The target is an iron-containing alcohol dehydrogenase from Coriobacteriia, possibly just one domain of it. The site is mostly helical, with many nonpolar side chains and several adjoining loops. The binder is a 69-residue miniprotein with three helices.

Target sequence: SKKMQPMSYTFSISAIKRILAHLYTCYTEPENVEARTQMAIAATEAGVAFNNASVTIIHGMSRPIGALFHVPHGLSNAMIMLECLRYVVDGAYPEFAAVAREVGASVAADDKVAANELLDVIAKLLRKLNIPTLASYGIDVDEFRAQIPKMAKDAIDSGSPANTIKPLTVADLEAIYERLISA

Starting binder: DEEELLELIFFFAFQILFSIIFYVFGGDDDDAEDEFFSLLEEVSGIEDYEERFEKYSEFFKKYFGIDII

Backbone model:
């Protein structure tokens, strides 16, 4: 994988800040041109910072959900976002904490606390956007659980050469899907 | 390696954030979302950051009428 350049880090931080500041306004006021412009700028900053467009493991995990349970594509991505981040955070507390401090989500000195405060800010934002859980969307959780092995295999299989993300195994993906049921 | 791990964190976050943005922008424009993901791949082959920016600027103007000045 490619080392992160200083400009990519700067754009990534800026994008996250804009999203945290403006996304909810864009959601509640769909005709607010200024808020929509800020979100388009954030998407552009993130896109410019994005070094490997073939990295799609999250996208690969969400696609089977849409196909099997008829969830709109963007919504299924949003539903799995937080649990994916929660799954990987304990391997990267210093890195998440640095981002949390830079974007203003935490002032904590302890890295584990700061990282979790960032995830809490994200969780609150998703609730405000009315991103549903599997159950609240009306998905039968027993049926979802039965499909987990297939979805995890399909997600792993769909991503060559997009499987450049550090080695999440089929078992890792199954664990993330299981956490969605409990969310 | 810390730099590689940060890169992976941002890749996770941004893949999801793009989808949330399109969910918020209107939810039903599958052509715009598909085109944006195609654009991500196209832009990854461009080294000049100003040129990358122009590609995204053209996209948002075309699909959403937004000037990202």

All structures here are computed, and each outcome reflects a prediction about the interface, not a measured affinity. Each step makes substitutions in the template, the best design so far, and is compared with it. Substitutions are always in the binder, and target residues are marked as such.

## Step 1: F37K/I66T

F37K/I66T is expected to reduce affinity sharply, so the starting design remains the template. Binder I66, in a loop, rests against target R36, T37 and A40, while F37 on helix 2 only grazes target H59. Both substitutions remove nonpolar surface, which may be the cost, but the variant cannot be placed reliably and its contacts are unknown.

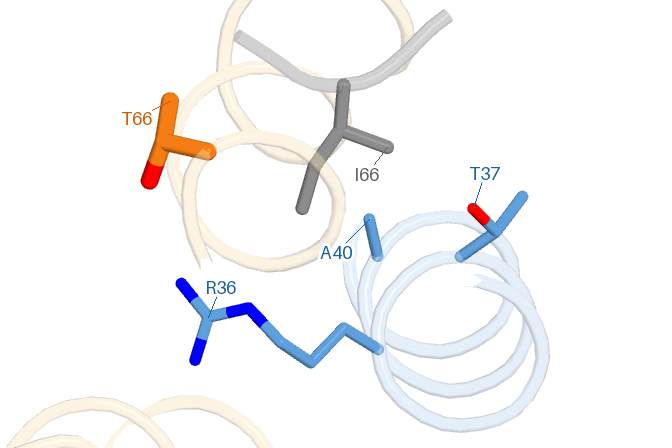
I66T, with the variant overlaid on the earlier pose, shows the old side chain in gray, the new in orange and target R36, T37 and A40 in blue. These views use one predicted model apiece and draw its polar contacts as dashes; the text follows the consensus of the predictions, so the two can differ.

## Step 2: F11G/Y49E

This pair is expected to reduce affinity and is dropped. Binder F11 on helix 1 meets target F50, N51 and N52, and Y49 on helix 3 covers target M7, F11 and V48. Glutamate may suit that nonpolar patch poorly, and glycine may loosen the helix. With no trustworthy pose for the variant, both ideas remain conjecture.

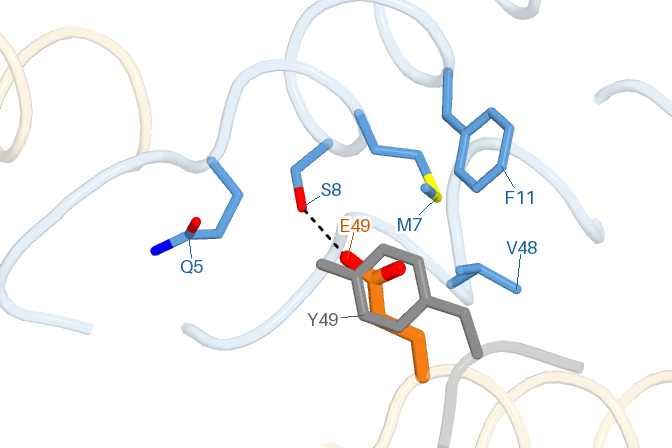
Y49E is shown with target Q5, M7, S8, F11 and V48.

## Step 3: F10Y/F12L/I16K

Reduced affinity is expected from these three helix 1 substitutions, and the template stands. Binder F10 sits among target Y9, S12, I13, I16 and V99, whereas tyrosine lies against target M4, S8 and Y9, perhaps because its hydroxyl is hard to bury. L12 retains only target L85, and K16 loses target I58 while bringing a charge beside target M81. Any of the three could contribute.

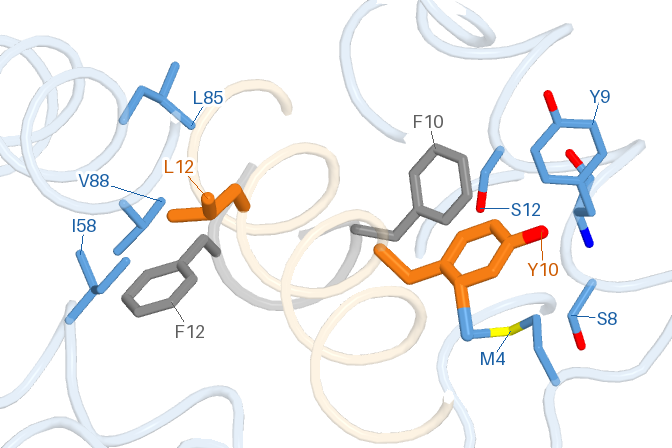
F10Y and F12L appear with target residues including M4, Y9, S12, I58 and L85.

## Step 4: L8R/F25L/Y56F

Together these are expected to enhance affinity greatly, and the variant becomes the template. On helix 1, the longer R8 reaches target T164 as well as I165. L25 keeps the backbone hydrogen bond to target R36 but gives up target C26, M39 and A40. On helix 3, F56 still covers target T44, G47 and V48, without tyrosine's hydrogen bond to the G47 backbone.

A plain ring may be easier to bury there, and arginine may suit the target loop. Still, the contacts do not readily explain so large a gain, and no single substitution can take the credit.

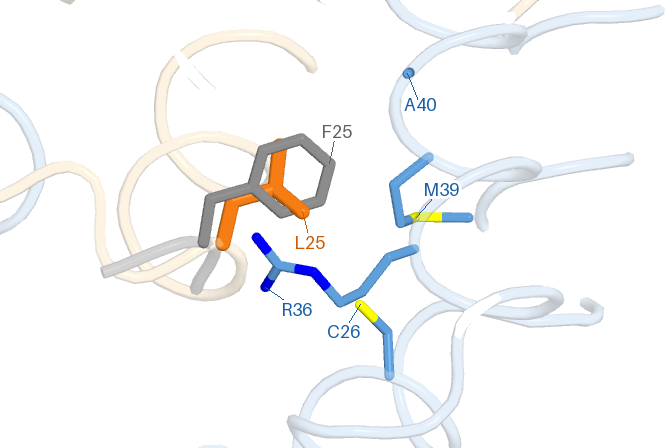
F25L is drawn beside target C26, R36, M39 and A40.

## Step 5: F11S/F12L/F18A

Expected affinity is about unchanged by these helix 1 substitutions, which are not kept. Binder S11 only brushes the loop around target F50, and A18 loses the ring's contacts with target A43 and A46. L12 holds on to target I58, L85 and I165. Binder F14 picks up target A43 and D30 bonds to the target H73 backbone, which may offset the loss of three rings.

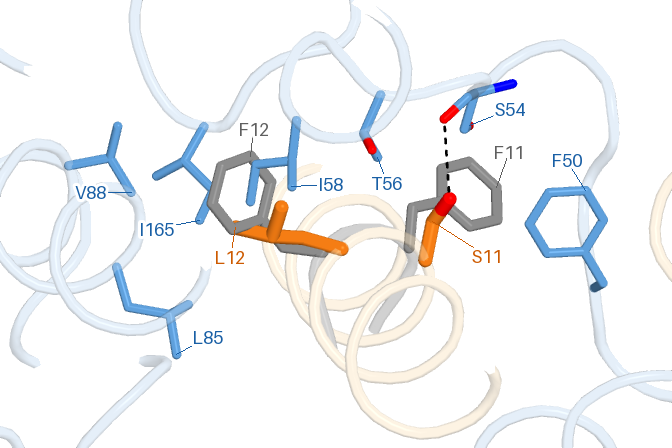
F12L and F11S are shown with target residues including F50, T56, I58 and L85.

## Step 6: E41K/F60N

E41K/F60N is expected to reduce affinity and is set aside. Binder F60 on helix 3 lies over target A40 and A43. Asparagine leaves target A43 but hydrogen-bonds to target T44 and the A40 backbone. On helix 2, K41 reverses a charge and nearly loses target A53. The new hydrogen bonds may not repay the cost of stripping water from an amide and removing a ring.

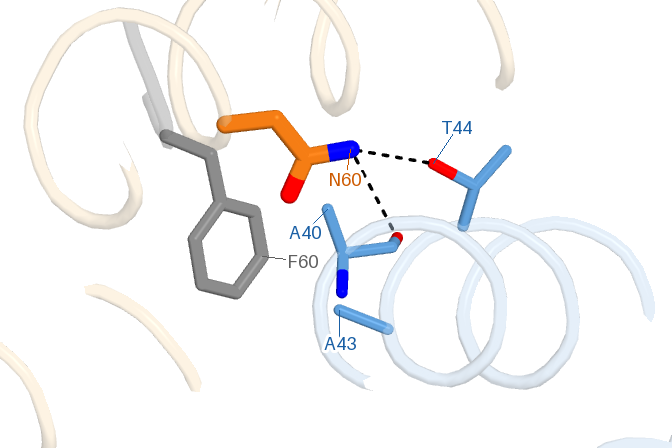
F60N appears beside target A40, A43 and T44.

## Step 7: F37L/Y49W

Little change in affinity is expected here, so the template stays. Binder W49 preserves tyrosine's contacts with target M7, F11 and V48 and adds target M4. L37 leaves target H59 and only skims target R63. Position 49 seems to accept a larger aromatic ring, although opposing effects could be cancelling.

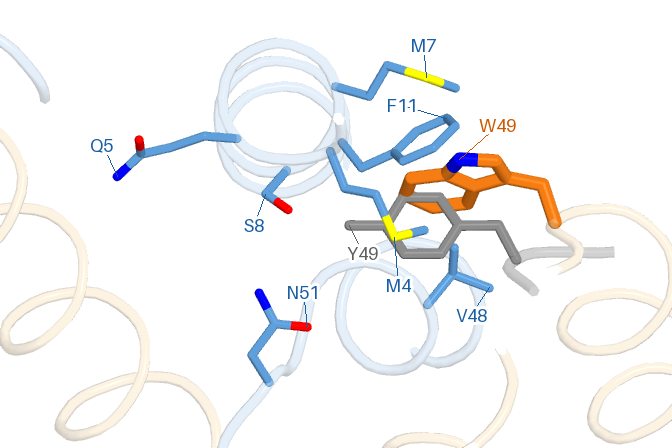
Y49W is drawn among target residues including M4, M7, F11 and V48.

## Step 8: E3P/I9V

This pair is expected to enhance affinity, and both substitutions enter the template. Binder E3, in the opening loop, has no stable partner, whereas proline touches target K3. On helix 1, V9 keeps target F96 and I165 but releases target E95. Nearby, binder L5 gains target A92 and I165, and L6 gains target M4. A stiffer loop and a smaller side chain may help this end of the helix settle.

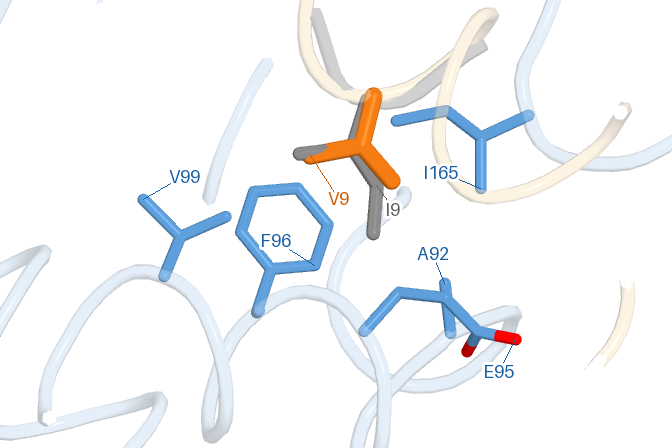
I9V is shown with target A92, E95, F96, V99 and I165.

## Step 9: L5F/L25V

A large reduction in affinity is expected from L5F/L25V, which is discarded. Binder L5 on helix 1 fits against target A92, E95 and I165, while phenylalanine meets target P94, E95 and A98. V25 retains target M39 but loses both its packing and its backbone hydrogen bond with target R36. The whole pose shifts, suggesting that changes at the ends of this helix can unseat it.

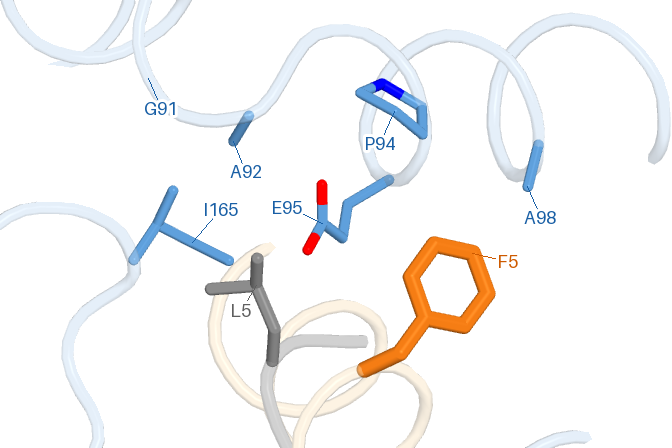
L5F appears with target residues including A92, P94, E95, A98 and I165.

## Step 10: E4L/F64Y

These substitutions are expected to leave affinity much the same, and neither is adopted. In the opening loop, binder L4 trades target S1 for target K2, K3 and M4. On helix 3, position 64 has only glancing contact with target R36 with either ring. Chain ends are often mobile, so extra packing on the target's terminus may be worth little.

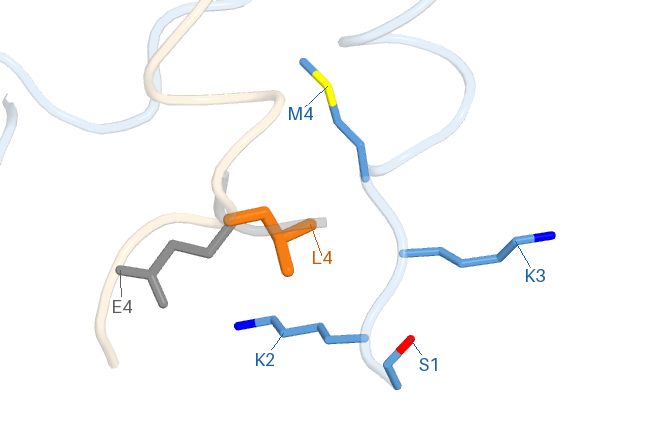
E4L is drawn beside target S1, K2, K3 and M4.

## Step 11: R8T/F37S

R8T/F37S is expected to reduce affinity greatly, leaving the template as it is. Binder T8 lies against target N163, T164 and I165, a loop that arginine only grazes in this template. However, S37 loses target H59, and binder L6, E7 and F10 all lose target M4. Steps 1 and 11 both make position 37 polar, while leucine is tolerated in step 7. This suggests a need for a nonpolar residue, perhaps to support the binder's fold, though no variant isolates it.

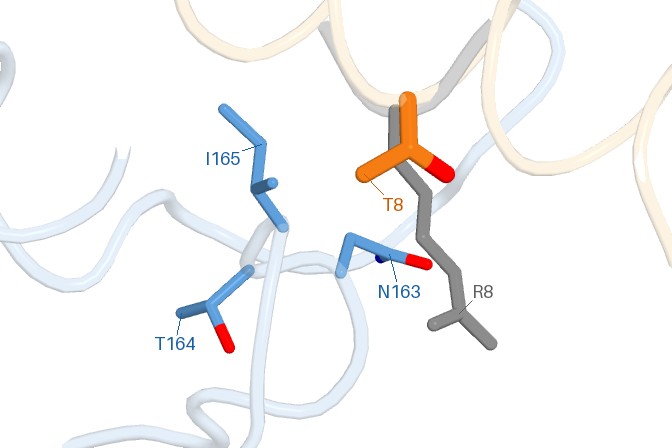
R8T is shown with target N163, T164 and I165.

## Step 12: V24L/D67H

Affinity is expected to hold roughly steady, and the pair is not carried forward. Near the end of helix 1, binder L24 keeps target L23 and Y27 but loses target C26. Loop position 67 stays at the fringe of target T37. Leucine reaches no new partner, which may be why its extra carbon brings no benefit.

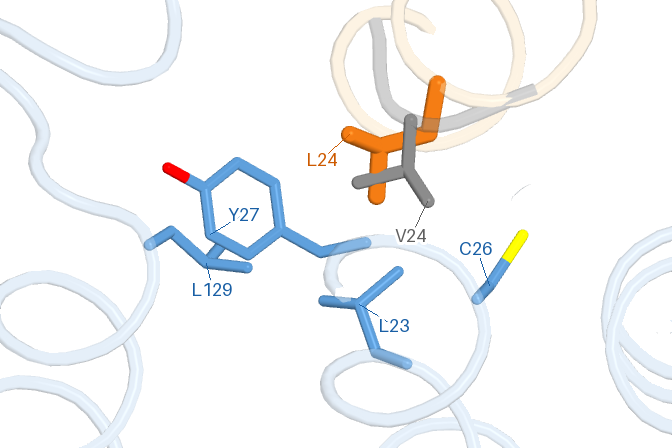
V24L appears with target L23, C26, Y27 and L129.

## Step 13: L5H/L6K/F36M

The trio is expected to reduce affinity steeply and is dropped. Binder H5 keeps target A92 and bonds to the target I165 backbone, but no longer packs against target E95 or I165. Its neighbour K6 retains target Y9 and E95 while losing target M4. On helix 2, M36 loses the ring's contact with target A43. Lost nonpolar packing plausibly outweighs the new bond and any attraction between lysine and glutamate.

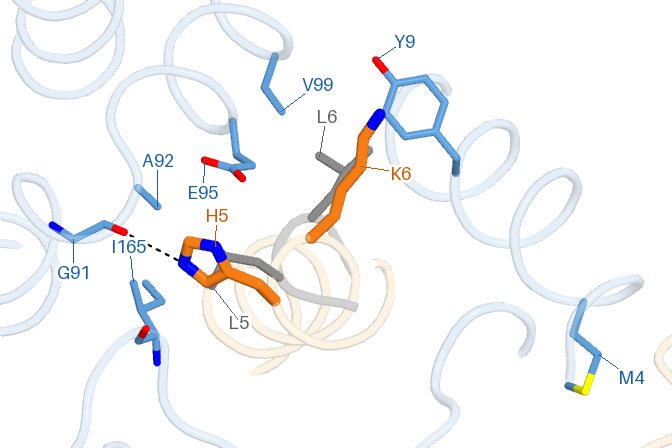
L5H and L6K are drawn with target residues including M4, Y9, A92, E95 and I165.

## Step 14: F11S/V24F

Enhanced affinity is expected from F11S/V24F, which becomes the template. Binder F24 keeps target L23 and Y27 and, while leaving target C26, extends to target L129 and I131. S11 still touches target F50, and binder I16 and I20 gain target N77. The ring's reach into a nonpolar patch that valine and leucine miss is a likely explanation, although serine may contribute.

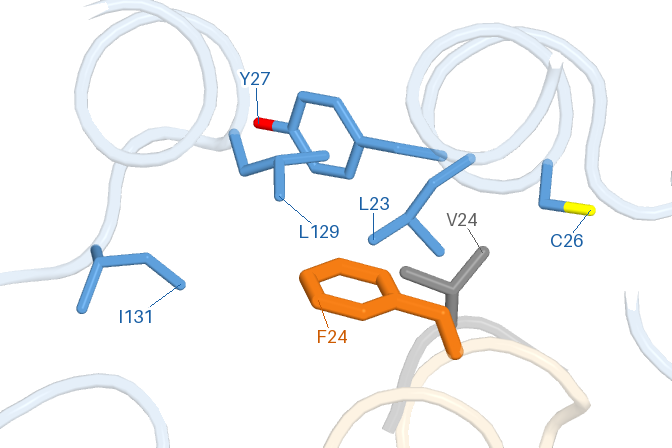
V24F is shown among target L23, C26, Y27, L129 and I131.

## Step 15: F12L/F14H/Q15Y

These helix 1 substitutions are expected to reduce affinity greatly, and the template is retained. Binder L12 loses target C84, V88 and I165. H14 bonds to target S12 but exchanges target A15 and I16 for target A49 and F50. Y15 gives up glutamine's hydrogen bonds to the backbone of target S54 and T56. Because F12L also occurs in the neutral step 5, positions 14 and 15 are the likelier causes.

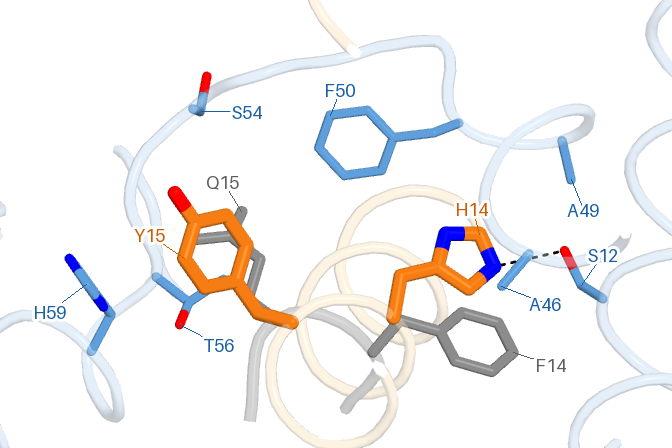
Q15Y and F14H appear with target residues including S12, F50, S54, T56 and H59.

## The resulting design

The best design is the template from step 14, carrying E3P/L8R/I9V/F11S/V24F/F25L/Y56F. Together these are expected to enhance affinity greatly over the start, and the interface is modelled with confidence.

Final binder: DEPELLERVFSFAFQILFSIIFYFLGGDDDDAEDEFFSLLEEVSGIEDYEERFEKFSEFFKKYFGIDII

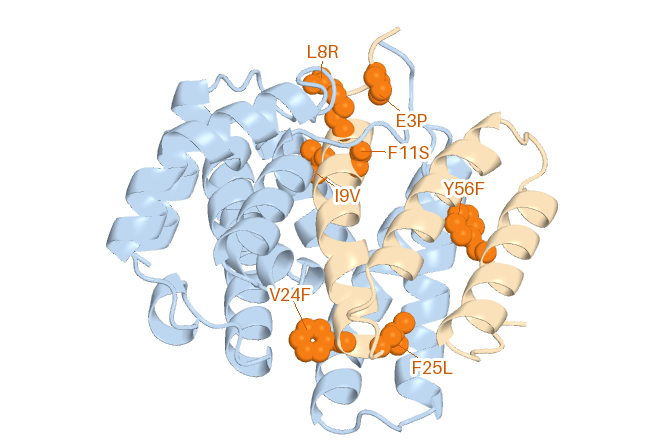
The whole final complex shows the target in pale blue and the binder in pale orange, with side chains that differ from the start as orange spheres.

## What this target wants

The predictions favor a largely nonpolar helix 1 as the core of the interface, though every lesson here comes from grouped substitutions. Binder F10 and F14 cover the helix around target S12 and I16, while F12 and I16 meet target I58 and the stretch around target M81 and L85. Binder Q15 and S19 supply hydrogen bonds, to the target S54 and T56 backbone and to target N77 respectively.

At one end of that helix, the favored design has P3, leucines at 5 and 6, R8 and a compact V9. At the other it has a far-reaching ring at 24 and leucine at 25. Position 11 can be as small as serine. Support comes from nonpolar residues at 36 and 37, aromatic rings at 49, 56 and 60, and I66 against target R36, T37 and A40.

The predictions disfavor combinations that put polar or charged side chains at nonpolar positions such as 5, 6, 14, 16, 37, 60 and 66, or bulky rings at 5 and 15. Where new hydrogen bonds come at the cost of packing at 5, 14 or 60, expected affinity falls, so they favor preserving the nonpolar fit first.